A tryptophan on a beta strand marks this site on the target, a DUF4189 domain-containing protein. The 91-residue starting minibinder pairs its third strand with that strand, backbone to backbone, while its side chains reach neighbouring strands and a helix. All structures and outcomes here are computed by a structure prediction model, and none is measured experimentally.

Target sequence: MKTLLIALGTVGALTFPAQAHAGAAAVCIEREKNSGGNGYDSEYFVRWGKSPNVDGATALRAAKRDHKKSYPNSIPYCYDSGSSKYPGGGHMVLIKSGRIKDGAGDHYNRWTLGVGTTRQEAISDAVFQMQQRDGVWSHGTHGYTIEEEHEI

Starting binder: MPEIVRIKLVRLERLSDDVASFRVEIDSPDGMTLFALRNVDAAAPESTVVIPASGDGPVILIYRGDRLYALDGGRELLLPLGEPRRVELQR

Predicted structure:
């Protein structure tokens, strides 16, 4: 009985911790309601870092500081990357919802920040954050646009 | 010693006779990048916008003639679309 044994030695996947410390991002939004004015929405400050020493809390403090210097009498809406489903991600997106009608009949937009290892993961994270943060918003009714995207 | 940042004008568009909007990206020595969207009065002959930067002072921008300038050590420096410039911060 003939038996051919072919031993193909594929030595060992090299496993490195290839992941650098993920970048972090934060945004603070100065909101304007669309109550029949000029139709201009919001001004915003996006901070992000690419260094292993920058985290979401640090980026958030910087974005809040930037907003306060520009608008000392306003309270911003701020978000950071610390809530991401993909905390090791190198891609960030900032999304803006379609117009949402509040209980008083005024219109506003919701903004969220997502982080992921791909563009699609970052978008998915931002959409998840929007669903968590705004109980009125739905993708089918309001949708969103991508306002910023960056590698971090 | 004065702090130097890198500024890139990412987008500049006229929204109406009265309003222009710009996006800038500012890299500072503290390892963070600021990305700011701001509106300016476009009906005025020139408009000044102050953007906070890292701890040594603000970036001062001037909108004039559908162009954006930065104060660089007290002198105006044109910010071309998409091209980073080095800017000495105001104190």
């Amino acid at each position: 009985m003939k038996t051919l044994l072919i031993a193909l030695g594929t030595v060992g996947a090299l496993t490195f911790p290839a992941q650098a410390h993920a970048g972090a991002a934060a945004v603070c939004i100065e909101r304007e309601k669309n109550s029949g004015g000029n139709g201009y929405d919001s001004e915003y400050f996006v901070r992000w870092g690419k260094s292993p020493n920058v985290d979401g809390a640090t980026a958030l403090r910087a974005a809040k500081r930037d907003h306060k210097k520009s608008y000392p009498n306003s309270i911003p809406y701020c978000y950071d990357s610390g809530s991401s489903k993909y905390p090791g991600g190198g891609h960030m997106v900032l999304i803006k919802s379609g117009r949402i009608k509040d209980g008083a009949g005024d219109h506003y937009n919701r903004w969220t920040l997502g982080v992921g290892t791909t563009r699609q993961e970052a978008i998915s994270d931002a959409v998840f954050q929007m669903q968590q943060r705004d109980g009125v918003w739905s993708h089918g009714t309001h949708g969103y646009t991508i306002e910023e995207e960056h590698e971090i | 010693m004065p702090e130097i940042v890198r500024i890139k004008l990412v987008r500049l568009e006229r929204l109406s006779d009265d309003v222009a909007s710009f996006r800038v990206e500012i890299d500072s020595p503290d390892g963070m990048t600021l990305f700011a969207l701001r509106n300016v009065d476009a009906a005025a002959p020139e408009s000044t916008v102050v953007i906070p930067a890292s701890g040594d002072g603000p970036v001062i921008l001037i909108y004039r003639g559908d162009r954006l300038y930065a104060l660089d050590g007290g002198r105006e420096l044109l910010l071309p679309l998409g091209e980073p410039r080095r800017v000495e911060l105001q104190r």

Each trial edits the working design, meaning the best binder so far, and is compared with it.

## Trial 1

Q: What do L15Y in the binder's first strand and A36V in its third do?

A: They are predicted to weaken binding. Binder Leu15 originally rests against target Tyr40, and Ala36 against target Phe45. Both replacements add bulk, but the variant cannot be placed reliably, so the cause is unclear.

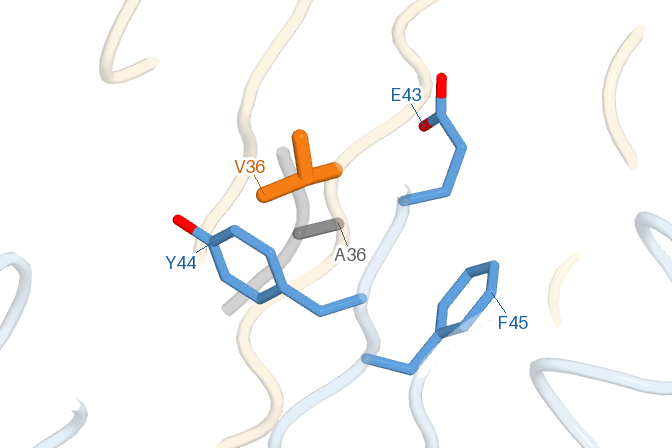
A36V near target Glu43, Tyr44 and Phe45, with the old side chain gray, the new one orange and target residues blue. The close-ups each come from a single predicted structure, whose polar contacts are dashed; the text goes by what most predictions agree on, which may be fewer bonds.

## Trial 2

Q: How do A36L and R38P, both in the pairing strand, fare?

A: Predicted affinity falls, and the binding position becomes uncertain. Binder Arg38 had formed a salt bridge with target Glu43 and joined Ala36 against target Phe45. Proline lacks both the charge and a backbone NH, so it may disturb the strand, though leucine could also contribute.

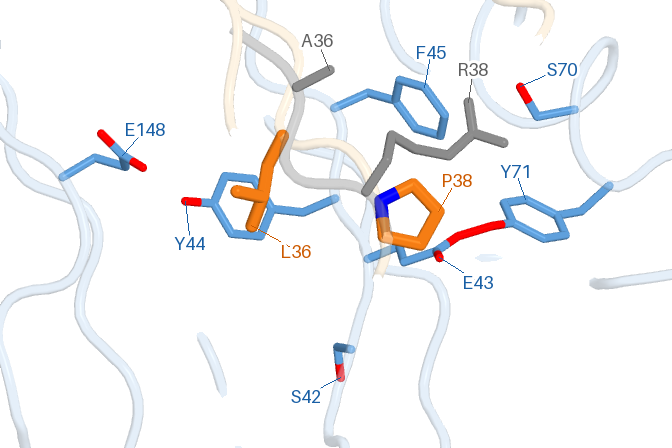
R38P and A36L, overlaid on the earlier pose, near target Glu43 and Phe45.

## Trial 3

Q: What follows from V50P in the fourth strand and G55E in a loop?

A: The modelled interface improves greatly, and both edits are kept. Binder Gly55 had no lasting contact, whereas Glu55 forms a salt bridge with Arg65 on the target helix. Pro50 gives up valine's faint contact with target Ser70, and binder Pro52 gains a backbone hydrogen bond to target Arg47. The charge pair is a plausible cause, but proline may also help by reshaping the strand.

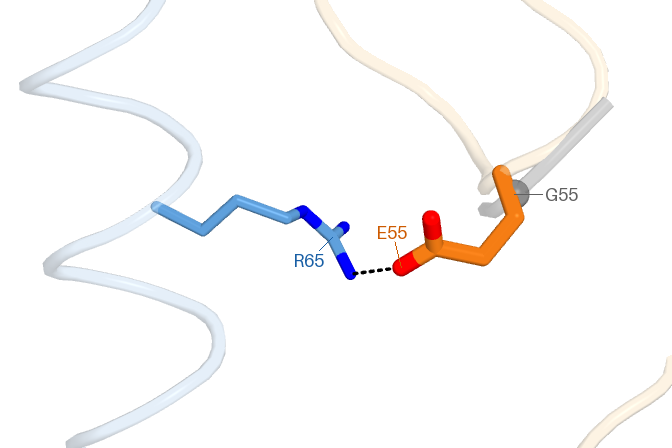
G55E beside target Arg65.

## Trial 4

Q: What happens with F35L in the pairing strand and E55I in the loop?

A: Predicted affinity falls sharply, with no dependable pose. Binder Phe35 had lain against target Val46, Trp48 and His150. Leucine offers less surface there, and isoleucine cannot keep the salt bridge to target Arg65. Either change could matter.

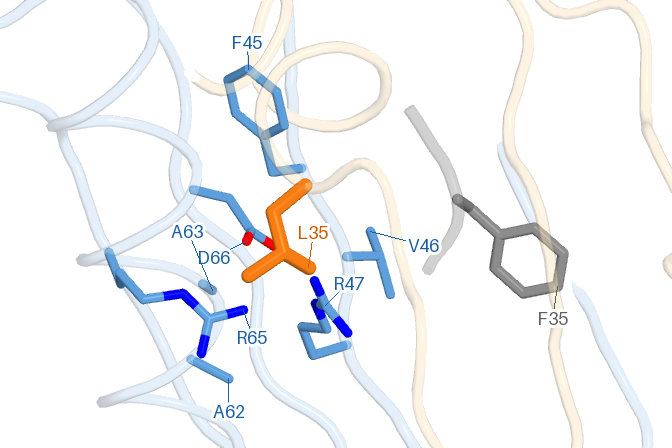
F35L, overlaid on the earlier pose, with target Phe45, Val46 and Arg47.

## Trial 5

Q: How does the binder respond to the adjacent edits F35K and A36Y?

A: They are predicted to impair binding severely. Lysine brings a charge to where phenylalanine met target Val46 and Trp48, while tyrosine may crowd target Phe45. Without a trustworthy pose, both explanations remain inferences.

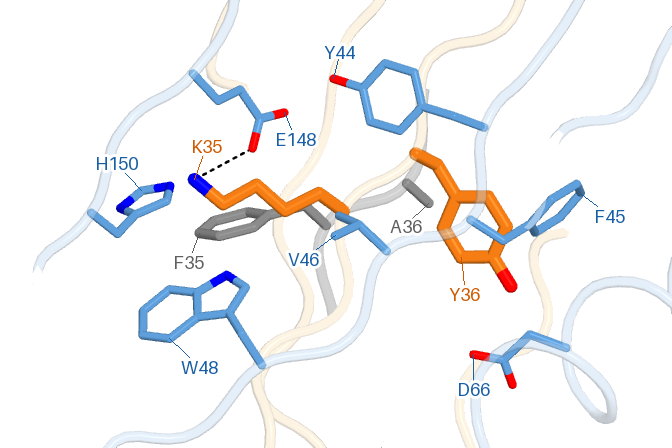
F35K and A36Y near target Phe45, Val46 and Trp48.

## Trial 6

Q: What about R23F in the second strand, together with A36S?

A: The modelled interface deteriorates markedly, leaving no reliable placement. Binder Arg23 had hydrogen-bonded to the backbone of target Glu147 and formed a salt bridge with target Glu148. Phenylalanine can do neither, and serine adds a polar group beside target Phe45.

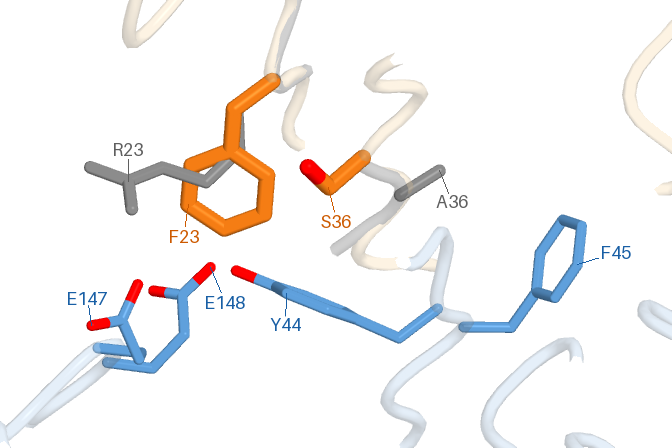
A36S and R23F, overlaid on the earlier pose, near target Phe45, Glu147 and Glu148.

## Trial 7

Q: What do F35S and L37V do to the pairing strand?

A: They are predicted to strengthen binding, and both enter the working design. Binder Ser35 keeps the backbone hydrogen bond with target Val46 and trades aromatic packing for a hydrogen bond to target Glu148. Val37 preserves leucine's backbone pairing and packing with target Tyr44. The new polar contact may help, as may valine's preference for strands, even though binder Glu25 now sits near the similarly charged target Glu148.

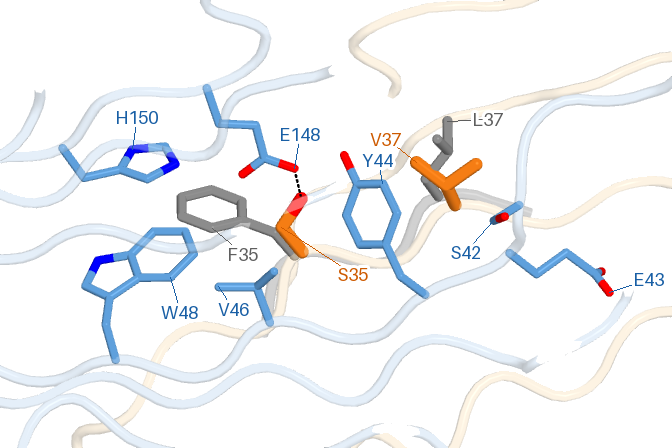
F35S and L37V with target Tyr44, Val46, Trp48 and Glu148.

## Trial 8

Q: How do R38W and the fourth-strand edit A53E turn out?

A: Predicted affinity falls steeply. Binder Trp38 still meets target Phe45 and hydrogen-bonds to target Ser70, but arginine's salt bridge to target Glu43 and hydrogen bond to target Tyr71 disappear. Glu53 forms a salt bridge with target Arg47, which alanine only grazed. That apparently cannot offset the losses, which include binder Pro52's bond to that arginine and binder Met32's contact with target Ala59.

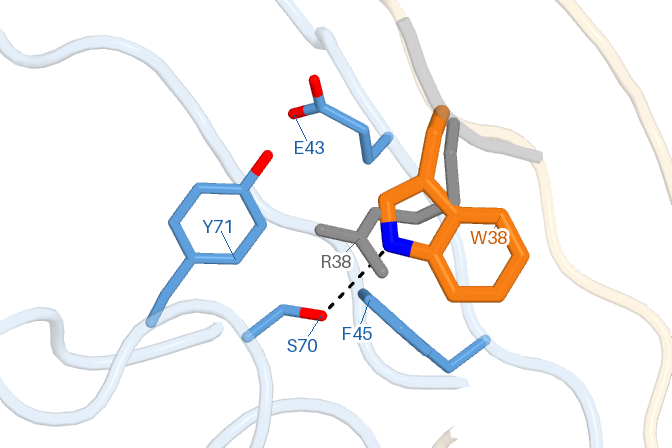
R38W among target Glu43, Phe45, Ser70 and Tyr71.

## Trial 9

Q: What comes of T33I in the pairing strand and S54A in the fourth?

A: Predicted affinity is essentially unchanged, so the working design stays. Binder Ile33, like threonine, pairs with the backbone of target Trp48 and lies against that residue. Position 54 only brushes target Lys69 with either side chain. Neither hydroxyl appears essential.

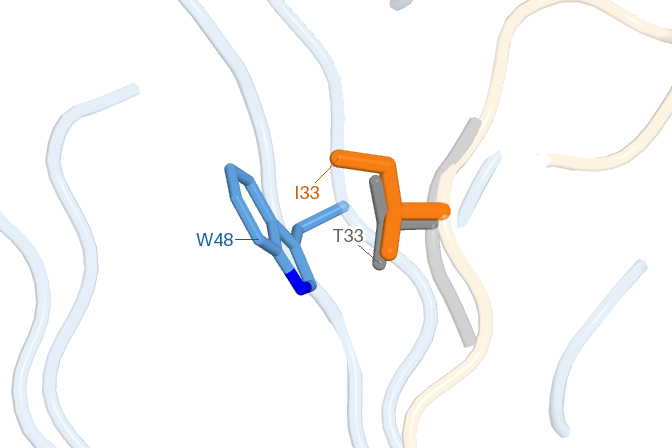
T33I beside target Trp48.

## Trial 10

Q: What if R38W comes with E25L in the second strand?

A: The pair is predicted to weaken binding greatly. Binder Leu25 removes a negative charge near target Glu148 and touches target His150. Trp38 leans on target Glu43 and Phe45, but again lacks arginine's polar bonds. Two large losses sharing R38W point to that edit, without isolating it.

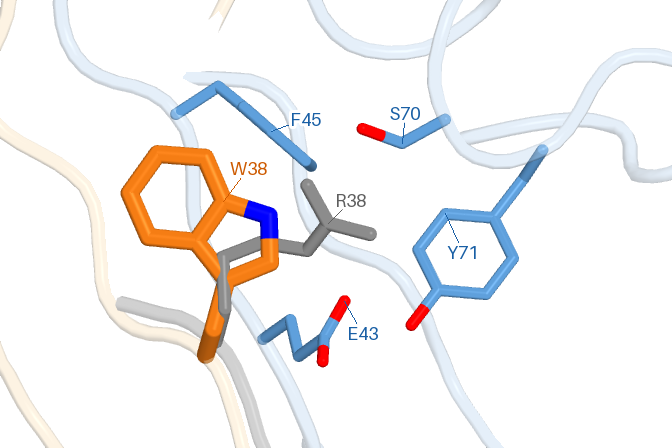
R38W with target Glu43, Phe45, Ser70 and Tyr71.

## Trial 11

Q: What is the effect of N39E in the pairing strand and L77R in the seventh?

A: The modelled interface deteriorates badly, and the binder has no clear position. Its Asn39 had touched target Glu43 and made a backbone hydrogen bond to it, so a glutamate here may be repelled. Binder Leu77 had no stable target contact, though arginine there could affect the fold.

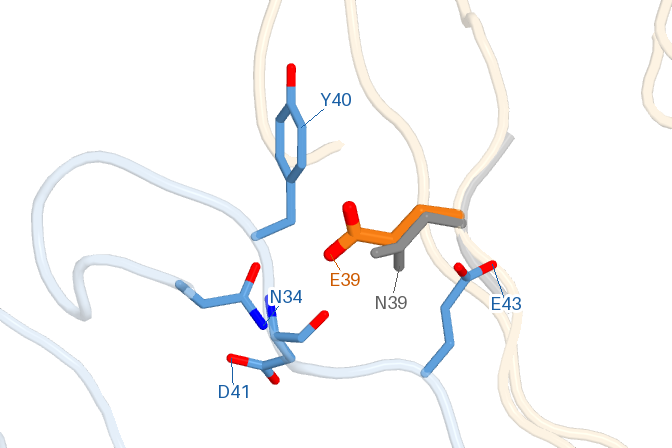
N39E, overlaid on the earlier pose, near target Asp41 and Glu43.

## Trial 12

Q: How do L34H and A36V, on one face of the pairing strand, fare?

A: Predicted affinity falls a long way. Binder His34 hydrogen-bonds to target Arg47 and Asp66 but abandons leucine's contact with target Phe45, which Val36 still touches. Binder Pro52 also loses its bond to target Arg47. The new polar contacts may be a poor exchange for hydrophobic packing, although A36V has appeared in a losing pair before.

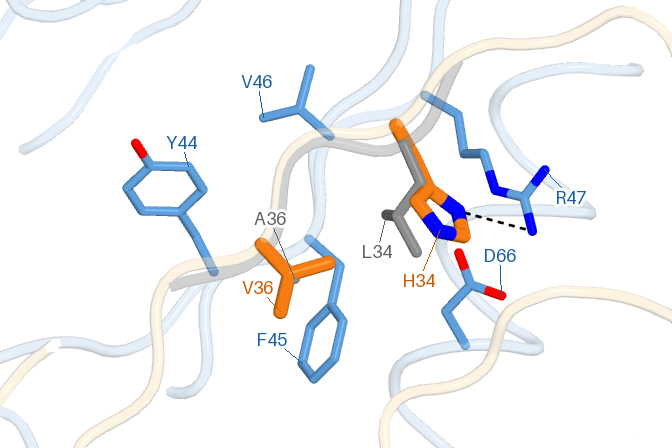
L34H and A36V near target Phe45, Arg47 and Asp66.

## Trial 13

Q: What do S35A and A53K bring?

A: They are predicted to impair binding heavily, and no credible pose emerges. Alanine lacks the hydroxyl that linked binder Ser35 to target Glu148, while Lys53 could put a positive charge beside target Arg47. Their effects cannot be separated.

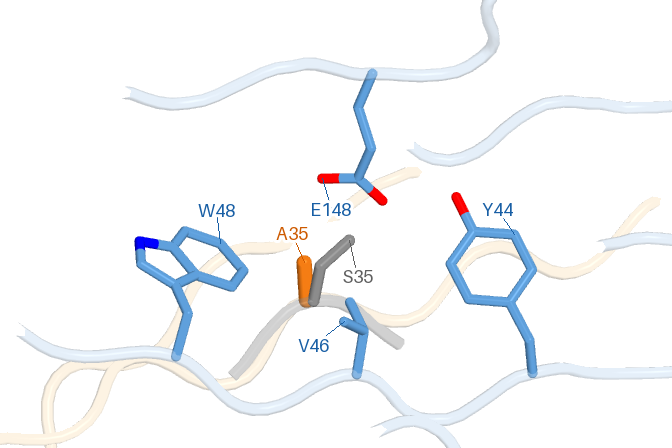
S35A with target Val46, Trp48 and Glu148.

## Trial 14

Q: What happens when the loop edit D30P accompanies N39Y?

A: The modelled interface deteriorates sharply. Binder position 30 merely swaps a glancing contact with target Arg47 for one with target Asn53. Tyr39 only skims target Ser42 and Glu43, losing asparagine's backbone hydrogen bond. That loss seems the likelier cause, despite a new bond from binder Arg38 to target Ser70.

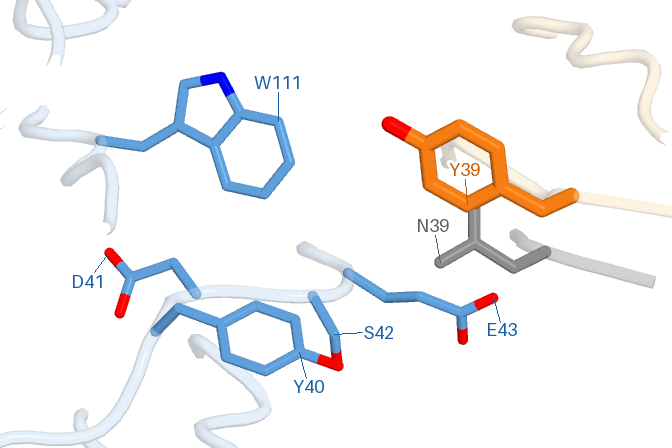
N39Y near target Ser42 and Glu43.

## Trial 15

Q: How do G31N and T33S, early in the pairing strand, turn out?

A: Predicted affinity rises, and both edits are kept. Binder Asn31, like glycine, only grazes target Gly49 and Val54. Ser33 retains the backbone pairing and packing with target Trp48, while binder Leu34 loses contact with target Asp66. These contacts do not explain the gain.

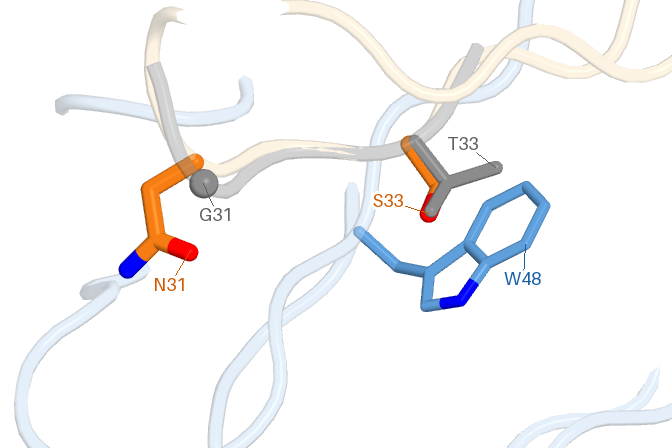
T33S and G31N with target Trp48.

## What the predictions favor

The best design overall carries G31N, T33S, F35S, L37V, V50P and G55E. Its interface is confidently modelled, and it is predicted to bind far better than the start.

Final binder: MPEIVRIKLVRLERLSDDVASFRVEIDSPDNMSLSAVRNVDAAAPESTVPIPASEDGPVILIYRGDRLYALDGGRELLLPLGEPRRVELQR

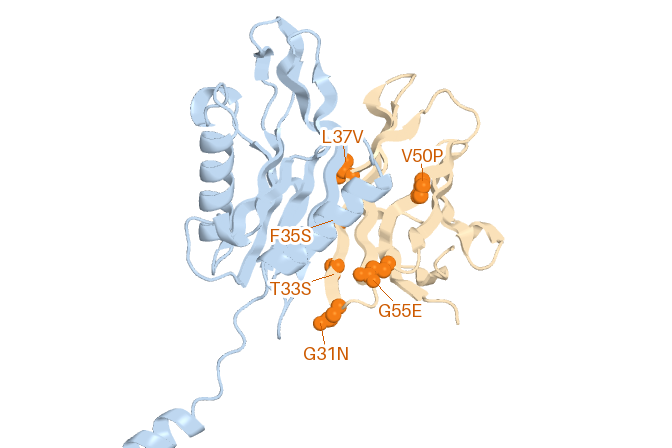
The final complex, with the target pale blue, the binder pale orange and side chains that differ from the start as orange spheres.

The predictions favor a binder strand whose positions 33, 35 and 37 pair with the backbones of target Trp48, Val46 and Tyr44. Modest side chains suffice: serine at 33, serine at 35 reaching target Glu148, and valine at 37. On the strand's other face, they favor hydrophobic Leu34 and small Ala36 against target Phe45, with binder Met32 reaching the target helix.

Around this core, the favored design matches charges: binder Arg23 with target Glu148, binder Arg11 with target Glu147, and binder Arg38 with target Glu43, supported by binder Asn39. Binder Glu55 arrives with a large predicted gain, although its salt bridge is not among the final contacts.

Because edits come in pairs, the cautions are tentative. The predictions disfavor replacing binder Arg23 or Arg38 with aromatics, putting proline in the pairing strand, changing Ala36 or Asn39, and placing a charge at position 53.